# Reviewing a minibinder against a DUF1697 domain-containing protein

This site on a DUF1697 domain-containing protein from Actinomycetes poses a problem of mixed chemistry. Its loops and strands place nonpolar side chains among charges of both signs and exposed backbone, so a binder must cover hydrophobic surface without leaving buried polar groups unpaired. The starting binder has 71 residues and three helices.

Target sequence: MPTYVAFLRAVNLGSTRKFPKDAVRAAAERAGFTDVDSYLNTGNLCVTTRKRSPARVEEALEAAFLADRGFEVPTIVFGQTELSELTSYAVGLGERFAPLERHNVSLLREAPSAKVAAAVEAVSTEETRVVVHGRSVNLMWARATPGDVDPLGPSLARSLGVSTARTVKVLAEACRRWC

Starting binder sequence: GYVFKDEKEYRGFVNNILKAARGEMQIEGLEQAKYYKDIIKDAKKKHPDDKELKEAAKFIDDQIEDYKASQ

In silico complex, binder last:
Amino acid sequence: MPTYVAFLRAVNLGSTRKFPKDAVRAAAERAGFTDVDSYLNTGNLCVTTRKRSPARVEEALEAAFLADRGFEVPTIVFGQTELSELTSYAVGLGERFAPLERHNVSLLREAPSAKVAAAVEAVSTEETRVVVHGRSVNLMWARATPGDVDPLGPSLARSLGVSTARTVKVLAEACRRWC
Amino acid sequence: GYVFKDEKEYRGFVNNILKAARGEMQIEGLEQAKYYKDIIKDAKKKHPDDKELKEAAKFIDDQIEDYKASQ
Repeated sequence: MPTYVAFLRAVNLGSTRKFPKDAVRAAAERAGFTDVDSYLNTGNLCVTTRKRSPARVEEALEAAFLADRGFEVPTIVFGQTELSELTSYAVGLGERFAPLERHNVSLLREAPSAKVAAAVEAVSTEETRVVVHGRSVNLMWARATPGDVDPLGPSLARSLGVSTARTVKVLAEACRRWC
Repeated sequence: GYVFKDEKEYRGFVNNILKAARGEMQIEGLEQAKYYKDIIKDAKKKHPDDKELKEAAKFIDDQIEDYKASQ
């Protein structure tokens, strides 16, 4: 039975959208997923199922989470092979462009079109590099300050569709555990 | 304490935290949240009446509490 890794968007935002990891696990189990494991309280989840595509897993998890919480939890799902490949790619970028003070990976529900990918990458500067790879966008800062602005404006961010970001370190650890 | 280079950096800092509060980025642990809390402490000295800073401060305090509770 295939294993999938799921990344939940917008959970445990201070006093709102509470979804403790034990509740996330229980909701997934009630929906028929097995070998459910979680990492951190930011919505990193591993599940096993007979379902044959990330999209079917996304649909089932989102339905289960909505039923449990009463609010929508956008969820982005990867198979182990796809996640392993994009994670290795992200780690390789970090090595290639070292030193980096910040490196985030935006995970996407769908790969962007070539036109959108080109527009997103075109915001790159010497200080901030943006690289699209499959269903991921690497955002890399050579120097990072607390006030660094997201290099993608709202229009470009919207054109990427549903997304959720993790640091490359969190992504690598999730993959070490579950890929 | 942390000193912002200019008003643009200060506003960017506040806006980044508010993006996290909207789920547009994430605070990835207790250490990062404490780092932001220390910077907020310094920022309050210069911007005592900034409503957005107060909102950001509340979110960071809630995130610290939530992270501690997740253990």

All structures and outcomes here come from a computational model and are plausible but untested predictions. Each variant is made from, and compared with, the incumbent, meaning the best design so far.

## F13M and A21L

Both substitutions lie in binder helix 1, where Phe13 rests against target Pro146 and Ala21 grazes target Leu13. The variant ranks far lower than the starting design.

The model cannot place it reliably, so its contacts are unknown. Methionine may lose a useful fit between aromatic ring and proline, or leucine may crowd its surroundings.

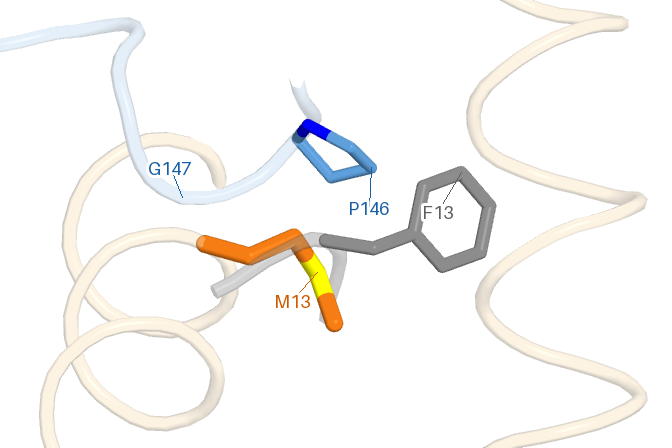
F13M beside target Pro146 and Gly147, with the old side chain in gray, the new one in orange and target residues in blue. Only one of the repeated predictions is pictured each time, with dashes for its possible hydrogen bonds; only those that persist from model to model count as bonds in the text.

## F59Y

Phe59, in binder helix 3, lies against target Leu13 and Gly14. With tyrosine in its place, predicted affinity falls.

No dependable binding arrangement emerges. The only addition is a hydroxyl, which may be costly to bury against this largely nonpolar patch.

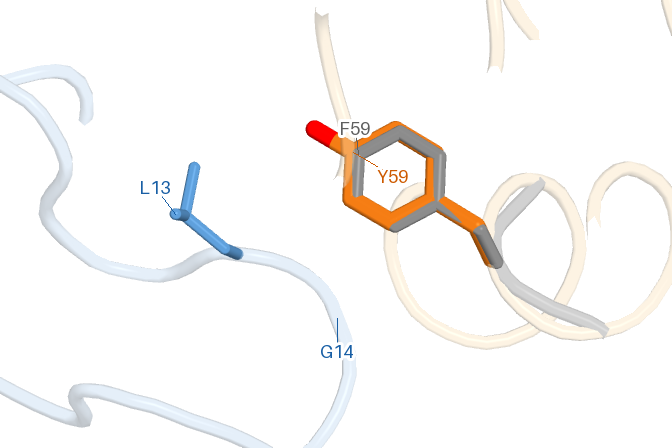
F59Y near target Leu13 and Gly14, with the variant overlaid on the earlier design's pose.

## E28Q and Y35F

Binder loop residue Glu28 touches target Arg166, Thr167 and Val170, while Tyr35 in helix 2 meets target Pro146. The modelled interaction gets much stronger, and this variant becomes the incumbent.

Gln28 contacts target Asn104 and Ala165 and hydrogen bonds to the Arg166 backbone, while Phe35 covers target Ala144 and Thr145. Elsewhere, binder Phe4, Asn16 and Met25 gain contacts with target Pro146, Val149 and Asp150, respectively, as binder Glu9 and Asn16 lose hydrogen bonds. Removing a charge and a hydroxyl may let the interface settle more snugly, but this variant cannot divide the credit.

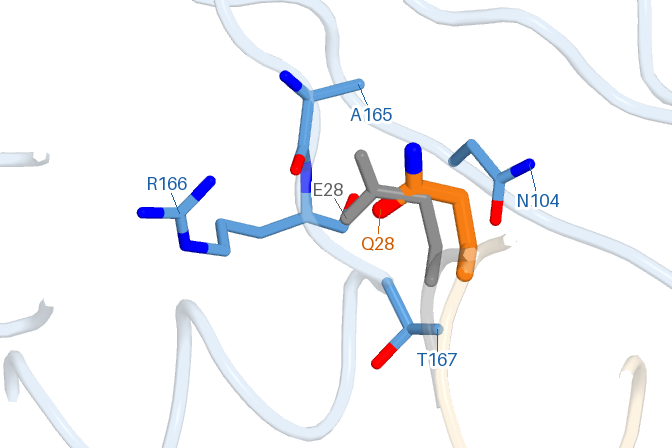
E28Q among target Asn104, Ala165, Arg166 and Thr167, with the old binder overlaid on the new pose.

## M25K

Met25, in the loop after binder helix 1, leans on target Asp150. Substituting lysine makes the design rank lower.

Although it could in principle pair with the aspartate, Lys25 finds no lasting contact, and the binder sits differently. The position may be better suited to nonpolar packing than to a charge that prefers water.

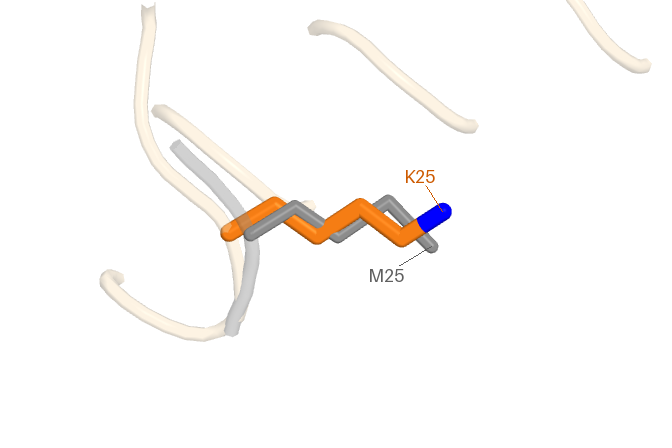
M25K with the old binder overlaid on the new pose and no target residue near enough to draw.

## E31D and Q32E

In binder helix 2, Glu31 brushes target Arg102 and Lys169, while Gln32 lies against Arg102 and hydrogen bonds to target Asp148. Predicted affinity falls sharply.

Asp31 forms a salt bridge with Lys169, but Glu32 loses the Asp148 bond and scarcely reaches Arg102. Binder Tyr36 also loses its bond to Asp148. A likely explanation is that replacing a hydrogen bond donor with a carboxylate beside an aspartate costs more than new salt bridges repay, though neither substitution is tested alone.

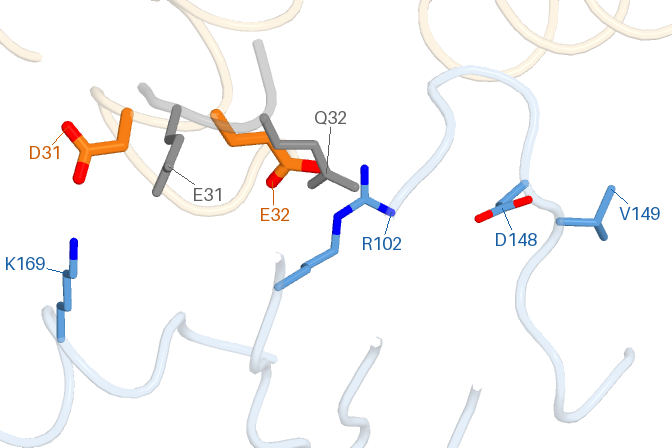
Q32E and E31D with target Arg102, Asp148, Val149 and Lys169.

## M25V and S70D

Binder Met25 touches target Asp150. Ser70, in helix 3, contacts target Leu40 and Asn41 and makes hydrogen bonds involving backbone atoms with target Lys21 and Asn41. The variant ranks higher, and both substitutions are carried forward.

Val25 reaches target Val149 as well as Asp150. Asp70 keeps the packing and the bond to the Asn41 backbone, adding a salt bridge with Lys21 and a hydrogen bond to the Asn41 side chain. The backbone of binder Glu24 also bonds to target Arg9. Compact nonpolar packing, the new carboxylate or both could account for the gain.

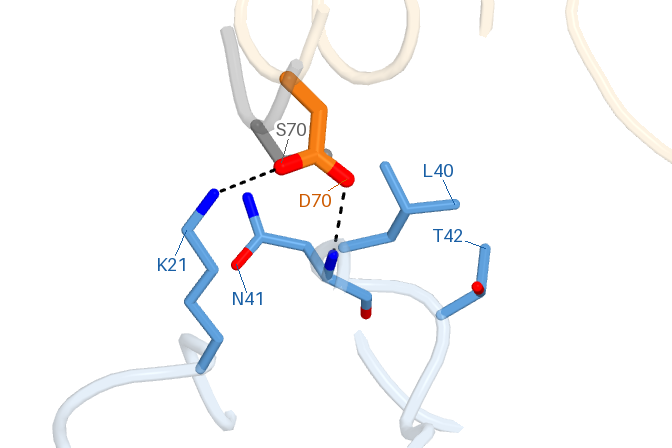
S70D with target Lys21, Leu40, Asn41 and Thr42.

## F13I

This substitution replaces binder Phe13, which sits against target Pro146, with a branched aliphatic residue. The modelled interaction gets much weaker.

The binder has no trustworthy placement. Together with the earlier methionine variant, this suggests that hydrophobicity alone is insufficient. The flat ring may fit the proline, support the binder's own fold, or do both.

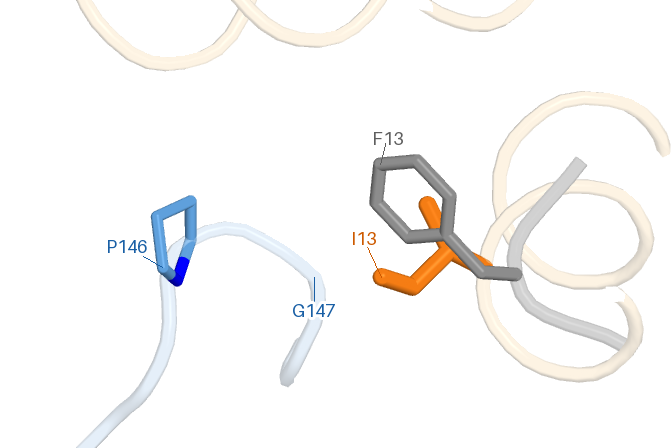
F13I beside target Pro146 and Gly147.

## E31K and Q32Y

Binder Glu31 only skims target Arg102, whereas Gln32 contacts it and bonds to target Asp148. The variant is far inferior by the score.

Its position on the target is too uncertain to read contacts from. Tyrosine may be too bulky to reproduce the glutamine's bond, and lysine may be repelled by Arg102.

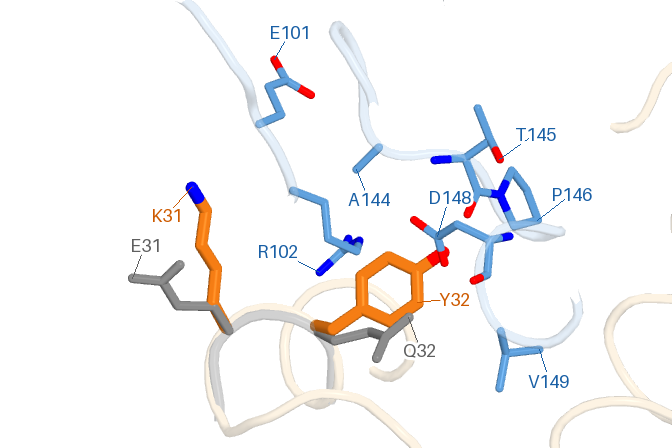
Q32Y and E31K overlaid on the earlier design's pose, near target residues including Arg102, Pro146 and Asp148.

## D70N

Binder Asp70 pairs with target Lys21, touches Leu40 and hydrogen bonds to Asn41. Changing it to the neutral amide makes the design rank worse.

Asn70 still touches Leu40 and Asn41, but the salt bridge and hydrogen bonds disappear. Since the two side chains are similar in size, the carboxylate's charge and ability to accept hydrogen bonds probably matter.

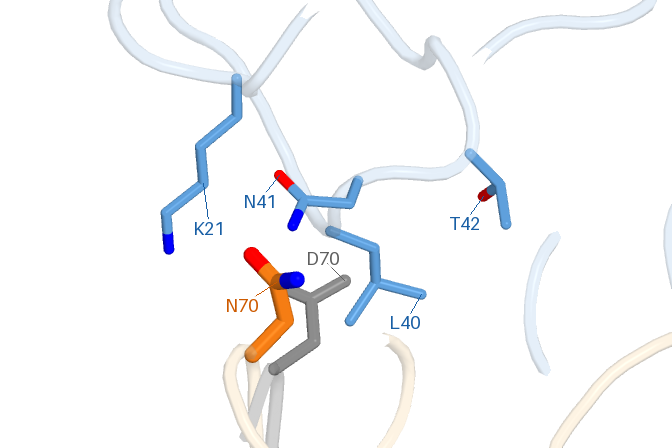
D70N with target Lys21, Leu40, Asn41 and Thr42.

## D66L

Asp66, in binder helix 3, forms a salt bridge with target Lys18. With leucine here, predicted affinity rises, giving a new incumbent.

Leu66 lies against target Asn12 and Asn41. Binder Gln63 regains a hydrogen bond to the Asn12 backbone, and binder Phe35 now touches target Pro146. An exposed salt bridge often contributes little in water, so leucine may offer more by filling space and favoring the helix, even beside polar residues.

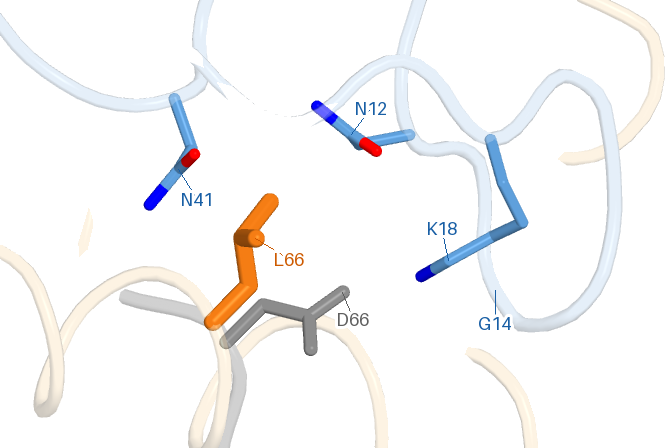
D66L with target Asn12, Gly14, Lys18 and Asn41.

## Y36W

Tyr36, in binder helix 2, contacts target Pro146 and Val149 and hydrogen bonds to Asp148 and the Pro146 backbone. The modelled interaction gets weaker with tryptophan.

Trp36 keeps only the Val149 contact. The larger ring system apparently cannot put its NH where tyrosine holds its hydroxyl.

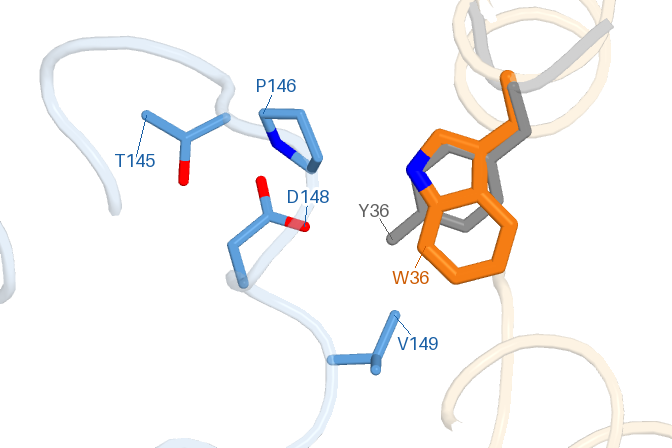
Y36W with target Thr145, Pro146, Asp148 and Val149.

## A20R and I39L

Ala20 in binder helix 1 lightly touches target Leu13, and Ile39 in helix 2 rests on target Pro146. The variant ranks far worse.

Both new residues keep those contacts, so the local picture does not explain the drop. Elsewhere, binder Val25 loses target Val149, Gln28 loses target Thr167, and Tyr36 loses its bond to the Pro146 backbone. Either substitution might disturb how the helices sit together.

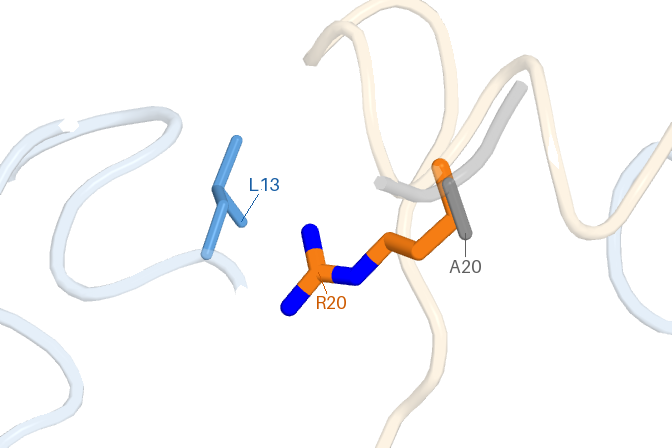
A20R beside target Leu13.

## A20S and D70Q

Binder Ala20 is at the edge of target Leu13. In this incumbent, Asp70 contacts target Leu40 and bonds to the backbone and side chain of Asn41, without the earlier Lys21 salt bridge. Predicted affinity falls steeply.

Ser20 remains in marginal contact, while Gln70 loses the bond to the Asn41 side chain. Binder Leu66 also leaves Asn41, and Gln63 loses its bond to target Asn12. A longer, neutral residue may displace helix 3, although serine could also destabilize helix 1.

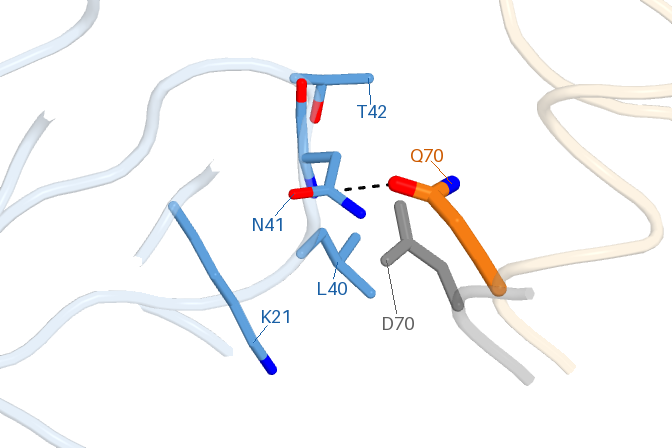
D70Q with target Lys21, Leu40, Asn41 and Thr42.

## Q28E

Binder Gln28 spans target Asn104, Ala165, Arg166 and Thr167 and bonds to the Ala165 backbone. Restoring the original glutamate leaves the ranking essentially unchanged, and the incumbent stays.

Glu28 keeps most of the packing but loses Thr167 and the hydrogen bond. This tolerance hints that Y35F drives the earlier paired gain, though the binder has since changed elsewhere.

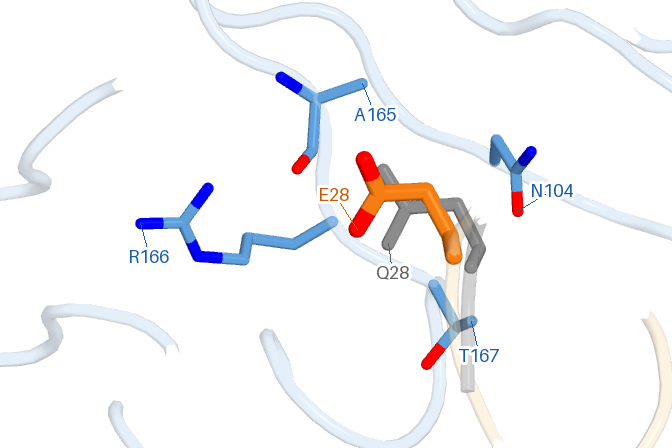
Q28E with target Asn104, Ala165, Arg166 and Thr167.

## Y2M and L66S

Tyr2, near the binder's amino terminus, touches target Pro146, and Leu66 covers target Asn12 and Asn41. The variant is inferior by the score.

Met2 still reaches Pro146, but Ser66 has no persistent contact, and binder Gln63 loses its bond to Asn12. Lost packing at position 66 is the more visible explanation, though Y2M may contribute.

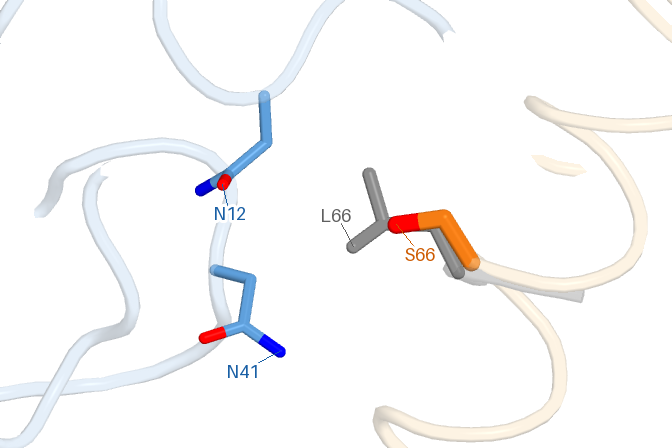
L66S with target Asn12 and Asn41.

## The resulting design and what the target wants

The best design overall is the D66L variant, which also carries M25V, E28Q, Y35F and S70D. It ranks far higher than the start, and its interface is predicted with confidence.

Final binder sequence: GYVFKDEKEYRGFVNNILKAARGEVQIQGLEQAKFYKDIIKDAKKKHPDDKELKEAAKFIDDQIELYKADQ

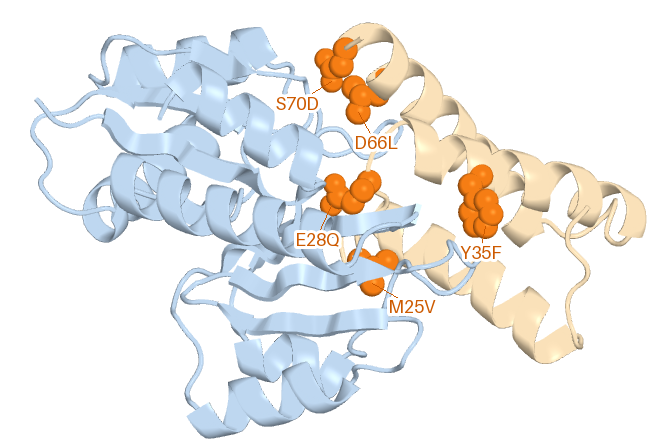
The whole final complex, with the target in pale blue, the binder in pale orange and side chains that differ from the start as orange spheres.

The predictions favor an aromatic and aliphatic cluster around target Pro146, supplied by binder Tyr2, Phe13, Phe35, Tyr36 and Ile39. Single substitutions support phenylalanine at 13 and tyrosine at 36, whose hydroxyl joins Gln32 in bonding to target Asp148. In the binder loop, they favor a nonpolar residue at 25 and accept glutamine or glutamate at 28.

Along binder helix 3, the model prefers phenylalanine at 59 against target Leu13, leucine at 66 against target Asn12 and Asn41, and a short carboxylate at 70 to bond with Asn41.

The predictions argue against isoleucine at 13, lysine at 25, tryptophan at 36, tyrosine at 59 and asparagine at 70. Paired substitutions suggest, less conclusively, keeping alanine at 20 and 21 and avoiding acidic or bulky residues at 32. Above all, the model favors close fit with well-placed hydrogen bonds, and a nearby opposite charge is not enough to make a substitution worthwhile.